# Interface mutations in a nanobody against putative pterin-4-alpha-carbinolamine dehydratase

The target was putative pterin-4-alpha-carbinolamine dehydratase.

Target sequence: MSDKLSDTARKTTLEPLLENGWSMVEGRDAIHKEFKFGDFTEAFGFMTRAAIWAEKWNHHPEWFNVYNKVQITLTTHDVDGLSSLDVKLARKFDGLVG

Starting nanobody sequence, numbered sequentially along the chain: EVQLVESGGGLVQPGGSLRLSCAASGFSFLGYYMSWVRQAPGKGLEWVAVINSNGGSIDYVDSVKGRFTISRDNAKKSLYLQMNSLRAEDTAVYYCARTGVDFGGDRYSIAVRGQGTLVTVSS

The two are predicted to dock like this:
Amino acid sequence: MSDKLSDTARKTTLEPLLENGWSMVEGRDAIHKEFKFGDFTEAFGFMTRAAIWAEKWNHHPEWFNVYNKVQITLTTHDVDGLSSLDVKLARKFDGLVG
Amino acid sequence: EVQLVESGGGLVQPGGSLRLSCAASGFSFLGYYMSWVRQAPGKGLEWVAVINSNGGSIDYVDSVKGRFTISRDNAKKSLYLQMNSLRAEDTAVYYCARTGVDFGGDRYSIAVRGQGTLVTVSS
């Protein structure tokens, strides 16, 4: 179980994600990123690889896929906001694309 | 308090250029999608351009593609719109907006906007 990110952790761990294309969601303490791929197979392959890590860490994204786009939102319901697990998973997902 | 203050509007001839600026304060500018929206006389709001938190994802309404460029400077907490090859139909009040992204589509919502800056394109 993780705690909600402190103000300090938001500066040190969250801000780099925002610099790498993650964005805050209006009305929620959550982050969002749209990943685009060349076609559906690439998008679904990314989702399959991402799912392995989500299951390994028992922390799962909210996500949508239409053709070559995957939209991912991360938040931690137990703490009603962002936790270190959201940051960790976001970093993993960024690493899976390159 | 969240504030968005637009500037750079004015009167310009068709074919001319104008650069709009928006100064943001009172929120973590880096963390949000930002947009330009406009309202022509007697018309509703029209989405013009959107840019994500780091500038890596940008989109425009078809009528301005190739003529307008949205950009941001996160260090200065500023949003810009470079408008080239202006046409009479570009006449509108232009608003800077902090933008919500809806899941499952291309829908954008306006969470906060400024007072706007008037652009008039006329001979």
């Amino acid at each position: 179980m993780s705690d909600k990110l402190s103000d300090t952790a938001r500066k040190t761990t969250l801000e780099p994600l925002l610099e790498n294309g993650w964005s805050m969601v209006e009305g929620r303490d959550a982050i969002h990123k749209e990943f685009k791929f060349g076609d559906f197979t690439e998008a679904f392959g990314f989702m399959t690889r991402a799912a392995i890590w989500a299951e390994k860490w028992n922390h799962h994204p909210e996500w949508f896929n239409v053709y070559n786009k995957v939209q991912i939102t991360l938040t931690t319901h137990d703490v009603d906001g962002l936790s270190s697990l959201d940051v960790k998973l976001a970093r993993k997902f960024d690493g899976l694309v390159g | 308090e969240v504030q968005l203050v637009e500037s750079g509007g004015g009167l310009v001839q068709p074919g001319g250029s104008l650069r709009l600026s928006c100064a943001a304060s009172g929120f973590s500018f880096l963390g949000y999608y930002m947009s330009w929206v406009r309202q022509a006389p007697g018309k509703g709001l029209e989405w013009v351009a959107v840019i994500n938190s780091n500038g890596g994802s940008i989109d425009y309404v078809d009528s301005v593609k190739g003529r307008f460029t949205i950009s941001r400077d996160n260090a200065k907490k500023s949003l810009y719109l470079q408008m080239n090859s202006l046409r009479a139909e570009d006449t509108a009040v232009y608003y800077c907006a902090r933008t919500g992204v809806d899941f499952g589509g291309d829908r954008y919502s306006i969470a906060v906007r400024g007072q706007g800056t008037l652009v008039t394109v006329s001979s």

All structures and binding effects reported here were computed, and none was measured.

## Binder loops facing the target's strands

The first variant changed binder Arg98 to Asn, and predicted binding fell sharply. In the starting design, this CDR3 arginine formed a salt bridge with target Glu26, whereas the variant could not be placed reliably on the target. Asparagine is shorter and uncharged, so it probably could not replace that pairing. The starting design remained the current lead.

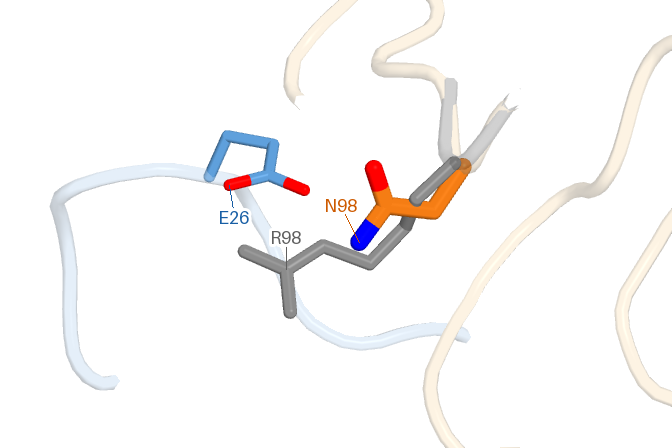
Arg98 to Asn is overlaid on the earlier design's pose, with the old side chain in gray, the new one in orange and target Glu26 in blue. Dashes in these pictures mark polar contacts in a single prediction; the discussion ignores those that don't recur across predictions.

Gly31 to Arg, in CDR1, was computed to be strongly destabilizing for binding. The glycine had made a backbone-to-backbone hydrogen bond with target Met24, a strand residue, and no dependable pose emerged with arginine. Such a bond draws two main chains close together, which may leave little room for a long side chain.

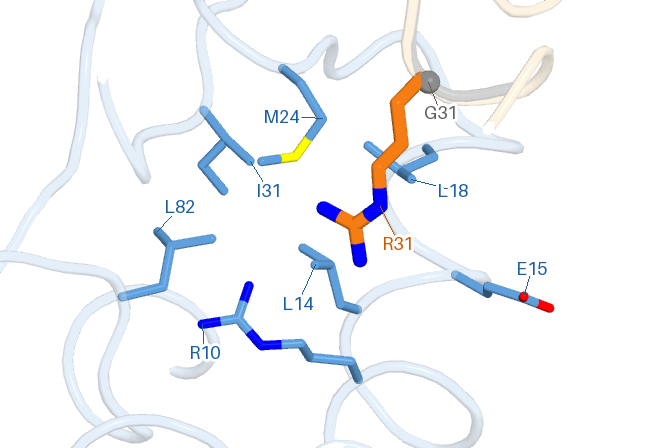
Gly31 to Arg is overlaid on the earlier pose, among target residues including Leu14, Glu15, Leu18 and Met24.

Val101 to Ala, placed in CDR3 of the current lead, seemed unfavorable to predicted binding. Valine had only grazed target His32, yet the alanine variant's position on the target was uncertain. So light a contact did not readily explain the loss.

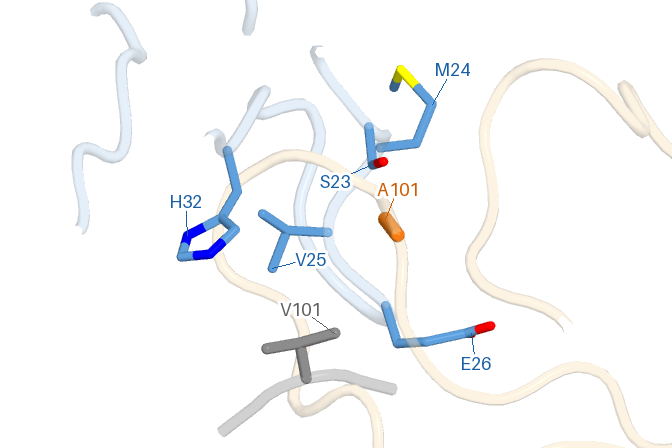
Val101 to Ala is overlaid on the earlier pose, near target Ser23 through Glu26 and His32.

With binder Gly104 changed to Phe, the modelled complex appeared far less stable than that of the current lead. The backbone of this CDR3 glycine had hydrogen-bonded to target Gln71, and the variant had no well-defined binding mode. Glycine permits backbone angles that other residues disfavor, and the loop may have needed that freedom.

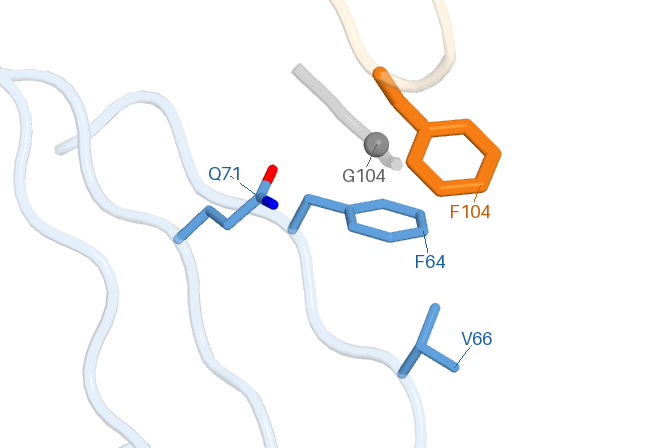
Gly104 to Phe is shown with target Phe64, Val66 and Gln71.

Tyr33 to Pro, in CDR1, was a probable impairment of predicted binding, and a large one. The tyrosine had rested against target Ser23, while the proline variant gave no trustworthy pose. Proline removes the aromatic ring and restricts the backbone, and either effect could have disturbed the adjoining binder residues that met target Met24.

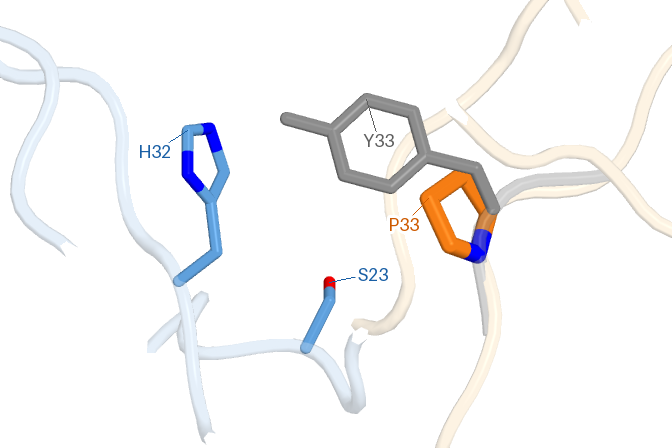
Tyr33 to Pro is overlaid on the earlier pose, beside target Ser23 and His32.

The predicted affinity conferred by binder Gly104 to Tyr trailed that of the current lead by a wide margin. No reliable complex showed whether the backbone hydrogen bond to target Gln71 survived. Tyrosine offers a hydroxyl that phenylalanine lacks, so their similar outcomes pointed to bulk or backbone shape more than polarity.

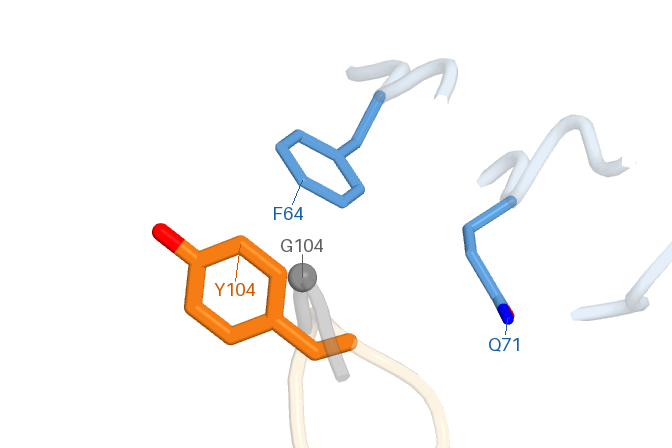
Gly104 to Tyr is shown with target Phe64 and Gln71.

Ser53 to Leu, in CDR2, sent predicted binding steeply downward. Serine had hydrogen-bonded to the backbone of target Leu18 and Trp22, and also to target Ser23, where a helix gives way to a loop. The variant could not be positioned with confidence. A leucine side chain makes no hydrogen bonds and would probably have left these polar groups without a partner.

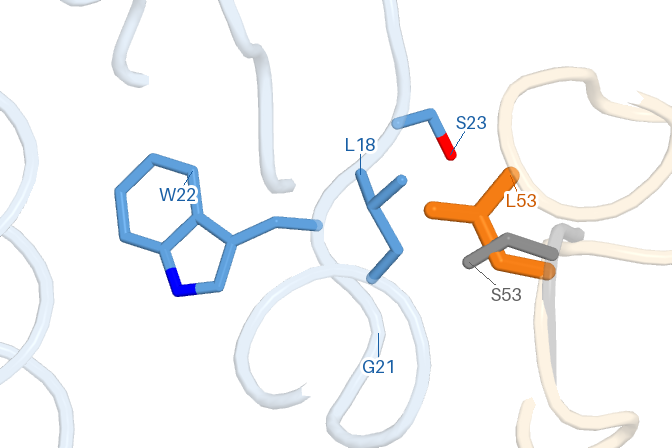
Ser53 to Leu is overlaid on the earlier pose, with target Leu18, Gly21, Trp22 and Ser23.

## The regions around target Glu15, Glu34 and Phe64

Ser28 to Lys, in CDR1, was predicted to be stabilizing for binding. Serine had made no persistent contact, whereas lysine formed a salt bridge with Glu15 on the target helix. Its length and positive charge apparently brought an unused acidic group within reach. This variant became the current lead.

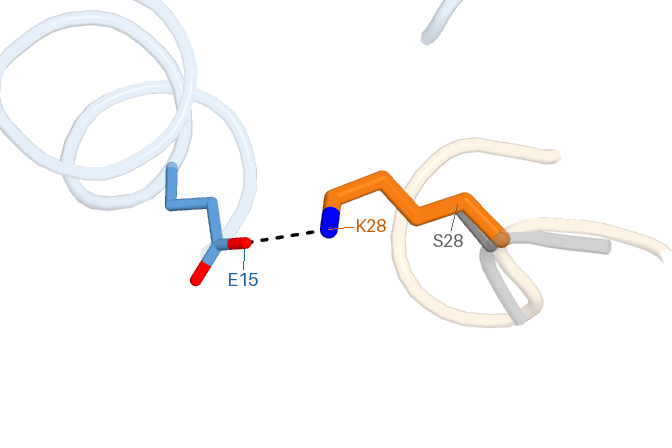
Ser28 to Lys is shown with target Glu15.

Introduced into that lead, Ser57 to Asn in CDR2 seemed unfavorable to computed binding. The serine had no lasting partner on the target, and the asparagine variant yielded no credible pose. The contacts therefore offered no explanation, and the variant was set aside.

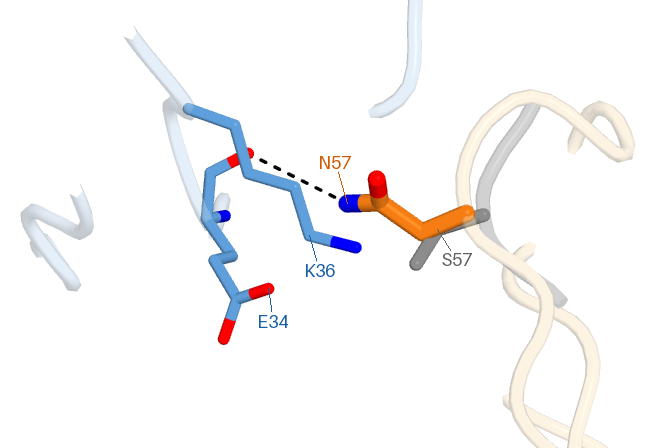
Ser57 to Asn is shown with target Glu34 and Lys36.

Carrying both Ser57 to Asn in CDR2 and Phe103 to Leu in CDR3, the modelled complex appeared more stable than that of the current lead. Asn57 hydrogen-bonded to target Glu34, where serine had made no regular contact. Phe103 had lain against target Glu62, Phe64 and Thr73, and leucine kept these neighbors while adding target Trp63, Gln71 and Ile72.

Because Ser57 to Asn alone had been unfavorable, the difference pointed to Leu103, whose smaller, branched side chain may have settled more closely against the strands. Leucine was not tried alone, so whether Asn57 helped in its presence was unresolved. Both mutations were carried forward.

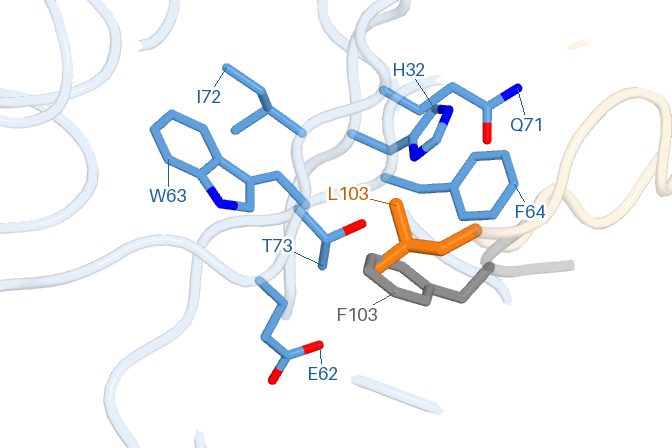
Phe103 to Leu is shown with target His32, Glu62, Trp63, Phe64, Gln71, Ile72 and Thr73.

Binder Leu103 to Tyr emerged from the prediction as a probable severe impairment. Leucine's broad contact with the target strands around Phe64 and Ile72 gave way to an uncertain placement. Together with the phenylalanine comparison, this suggested that the surface suited a compact aliphatic group better than a rigid ring, particularly one lengthened by a hydroxyl. Leu103 was retained.

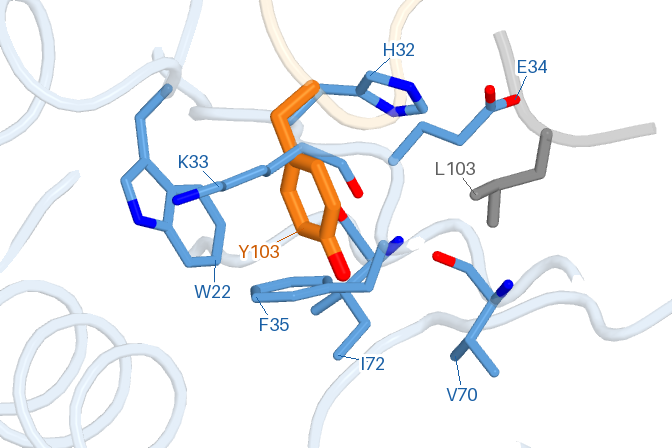
Leu103 to Tyr is overlaid on the earlier pose, with target residues including Trp22, His32, Glu34 and Ile72.

## Polar contacts at the target's helix, loop and Glu34

The predicted affinity conferred by binder Ser53 to Asn exceeded that of the current lead. Asparagine preserved the hydrogen bonds to the backbone of target Leu18 and Trp22 and also nestled against target Gly21 and Ser23. It is close in size to the leucine tried earlier, so its advantage plausibly lay in filling the site while still satisfying the backbone.

Contacts in CDR3 shifted too. Binder Arg107 gained a salt bridge with target Glu34, while binder Gly105 lost a backbone hydrogen bond to target Gln71 and binder Asp106 lost a salt bridge with target Lys69. The benefit may thus not have been purely local. This variant became the current lead.

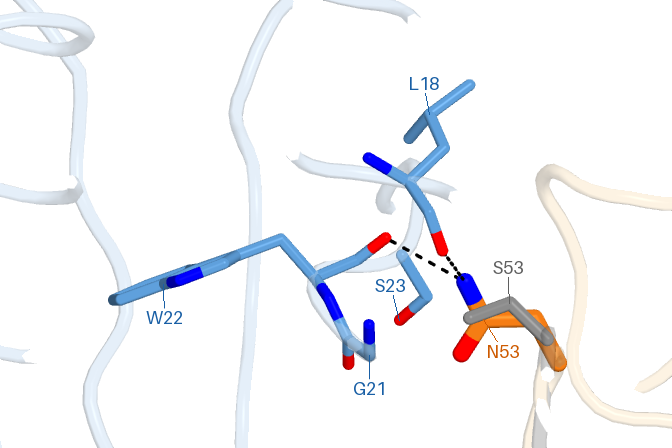
Ser53 to Asn is shown with target Leu18, Gly21, Trp22 and Ser23.

Reverting binder Lys28 to Ser moved predicted binding downward. The salt bridge with target Glu15 disappeared, and serine found no stable partner. Binder Tyr32 also lost contact with target Glu26, and Arg107 lost its salt bridge with target Glu34, although Gly105 regained its bond to target Gln71. The result supported the value of lysine in a second background, and Lys28 stayed.

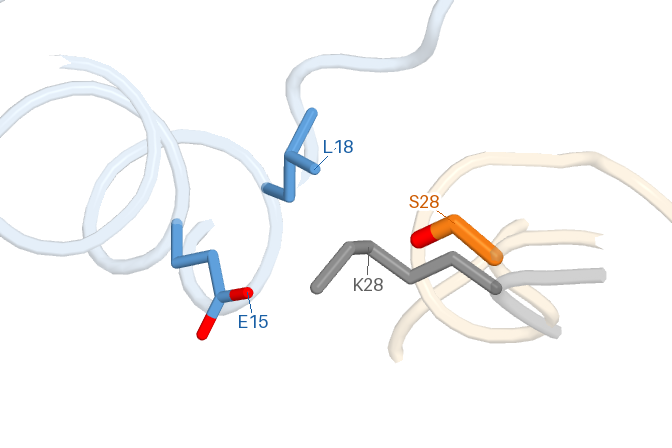
Lys28 to Ser is shown with target Glu15 and Leu18.

Arg107 to Ala, in CDR3, was computed to be highly destabilizing for binding. Arginine had paired with target Glu34 and leaned against target Gln71, and without it the binder had no convincing pose. Alanine supplies neither the charge nor the reach for those interactions, which likely accounted for the loss.

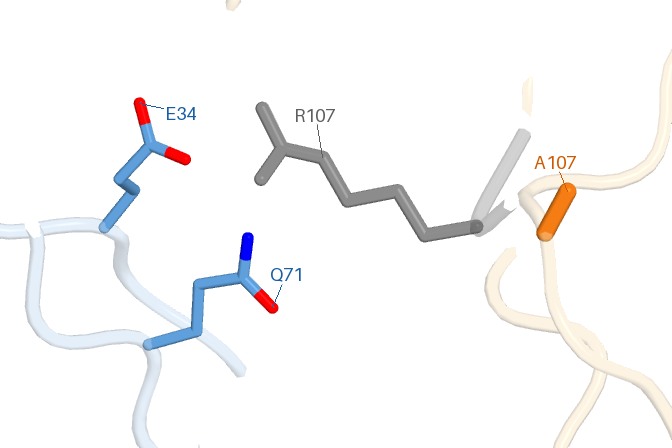
Arg107 to Ala is overlaid on the earlier pose, with target Glu34 and Gln71.

## CDR1 beside target Leu18 and CDR3 beside target Gln71

Gly31 to Met, placed in the current lead, seemed very unfavorable to predicted binding. Methionine kept the main-chain hydrogen bond with target Met24 and added packing against target Leu18 and Met24, so the contacts alone did not explain the decline. As with arginine, a long side chain may have strained a segment better suited to glycine.

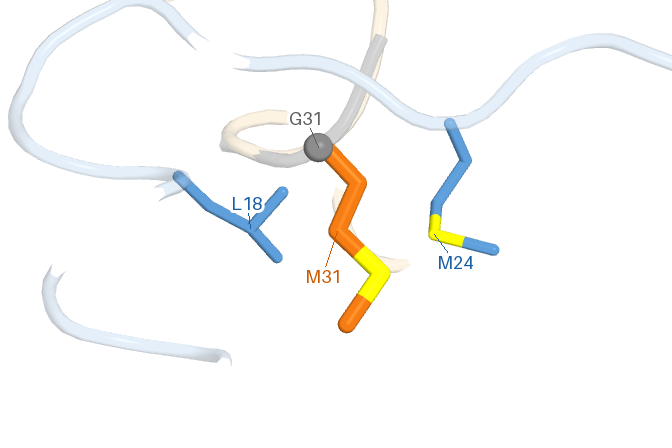
Gly31 to Met is shown with target Leu18 and Met24.

With Asp102 changed to Gln in CDR3, the modelled complex appeared more stable than that of the current lead. Both residues only brushed target His32 and Gln71, although binder Arg107 gained packing against target Glu34. Direct contacts gave no clear reason for the gain. One possibility was that removing a negative charge eased the approach to a glutamate-rich surface. The variant became the current lead.

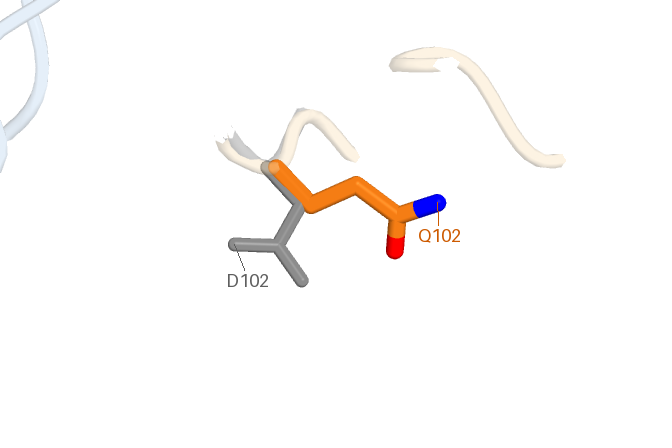
Asp102 to Gln is shown with no target residue near enough to be drawn.

Binder Gly104 to Ile was a probable major impairment of computed binding. The backbone hydrogen bond to target Gln71 was lost, and isoleucine made no consistent contact in its place. Neighboring Leu103 also came away from target Glu62, Trp63 and Ile72. All three bulky replacements had now fared poorly, suggesting that glycine allowed the loop shape that seated residue 103.

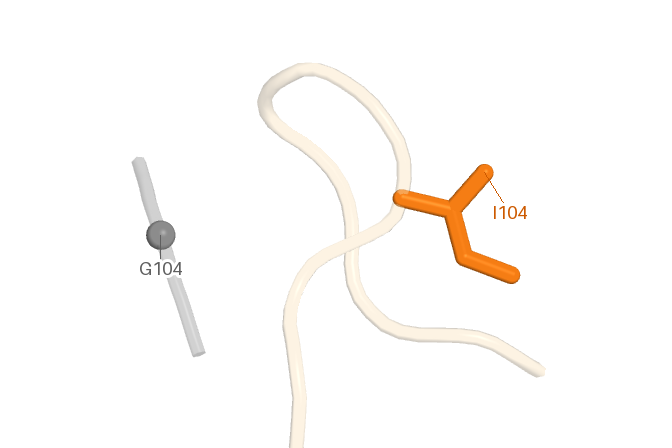
Gly104 to Ile is shown with the old binder overlaid on the new pose and no target residue near enough to be drawn.

The expected affinity with Leu30 to Phe, in CDR1, trailed that of the current lead. Leucine had sat against target Leu18 and Glu19, whereas phenylalanine met target Glu15 and Leu18. Binder Asn54 lost its hydrogen bond to the backbone of target Glu19, and Tyr32 lost contact with target Glu26. The larger ring may have shifted the binder along the helix, and Leu30 was kept.

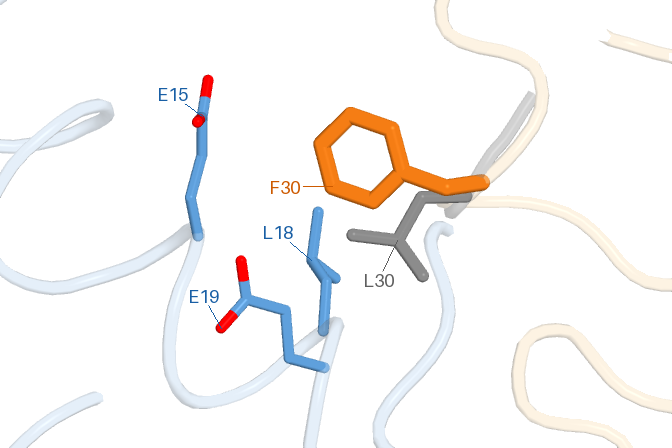
Leu30 to Phe is shown with target Glu15, Leu18 and Glu19.

Gly31 to Arg in CDR1, combined with Gly105 to Lys in CDR3, drove predicted binding far downward. Arg31 retained the backbone bond with target Met24 and pressed against target Leu18 and Met24, while Lys105, like the glycine before it, scarcely reached target Phe64. Elsewhere in CDR1, Lys28 lost its salt bridge with target Glu15, and Leu30 and Tyr32 parted from target Leu18 and Glu26, respectively. These losses fitted the earlier result for Arg31 alone, but the effect of Lys105 could not be separated. Neither mutation was adopted.

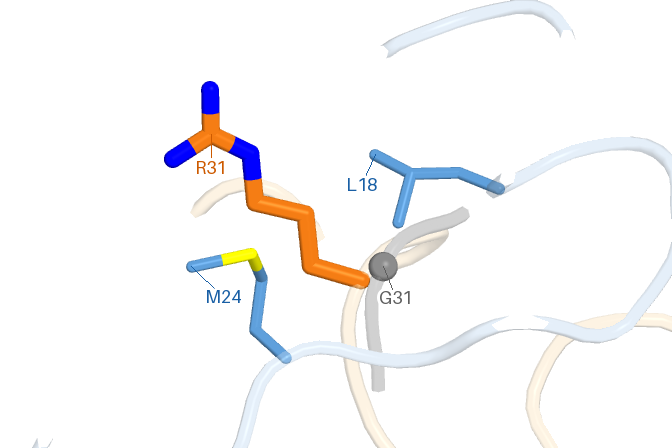
Gly31 to Arg is shown with target Leu18 and Met24.

## The interface as a whole

The best design overall carried Ser28 to Lys, Ser53 to Asn, Ser57 to Asn, Asp102 to Gln and Phe103 to Leu. It was predicted to bind far better than the starting nanobody, and its interface was modelled with confidence.

Final nanobody sequence: EVQLVESGGGLVQPGGSLRLSCAASGFKFLGYYMSWVRQAPGKGLEWVAVINNNGGNIDYVDSVKGRFTISRDNAKKSLYLQMNSLRAEDTAVYYCARTGVQLGGDRYSIAVRGQGTLVTVSS

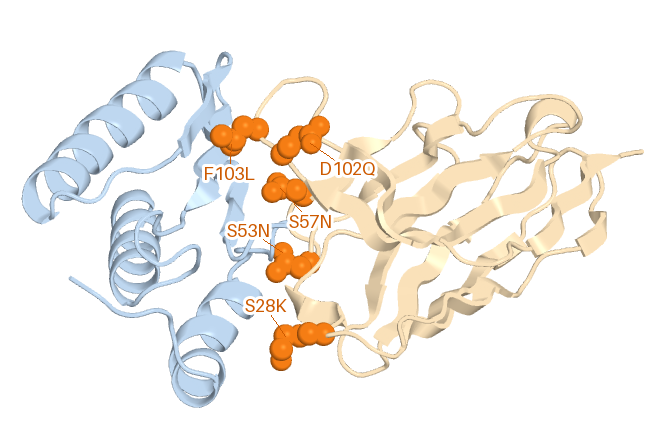
The whole final complex is shown with the target in pale blue, the binder in pale orange and the side chains that differ from the start as orange spheres.

The predictions favored long, positively charged binder side chains opposite the target's glutamates: Lys28 at Glu15, Arg98 at Glu26 and Arg107 at Glu34. Replacing either arginine with a shorter, neutral residue was especially costly. At binder position 53, they favored a compact hydrogen-bonding group for the backbone of target Leu18 and Trp22, with asparagine ahead of serine. Leucine was preferred to phenylalanine both at position 30, against the target helix, and at position 103, against the strands. Valine was preferred to alanine at 101 and glutamine to aspartate at 102, for less certain reasons. Asn57 had no demonstrated benefit of its own and was not among the final contacts.

The predictions also favored keeping glycine at binder positions 31 and 104, where the main chain bonded to target Met24 and Gln71. They argued against proline in place of Tyr33, leucine at the polar position 53, tyrosine at 103, and large side chains at either glycine, even where those side chains added contacts.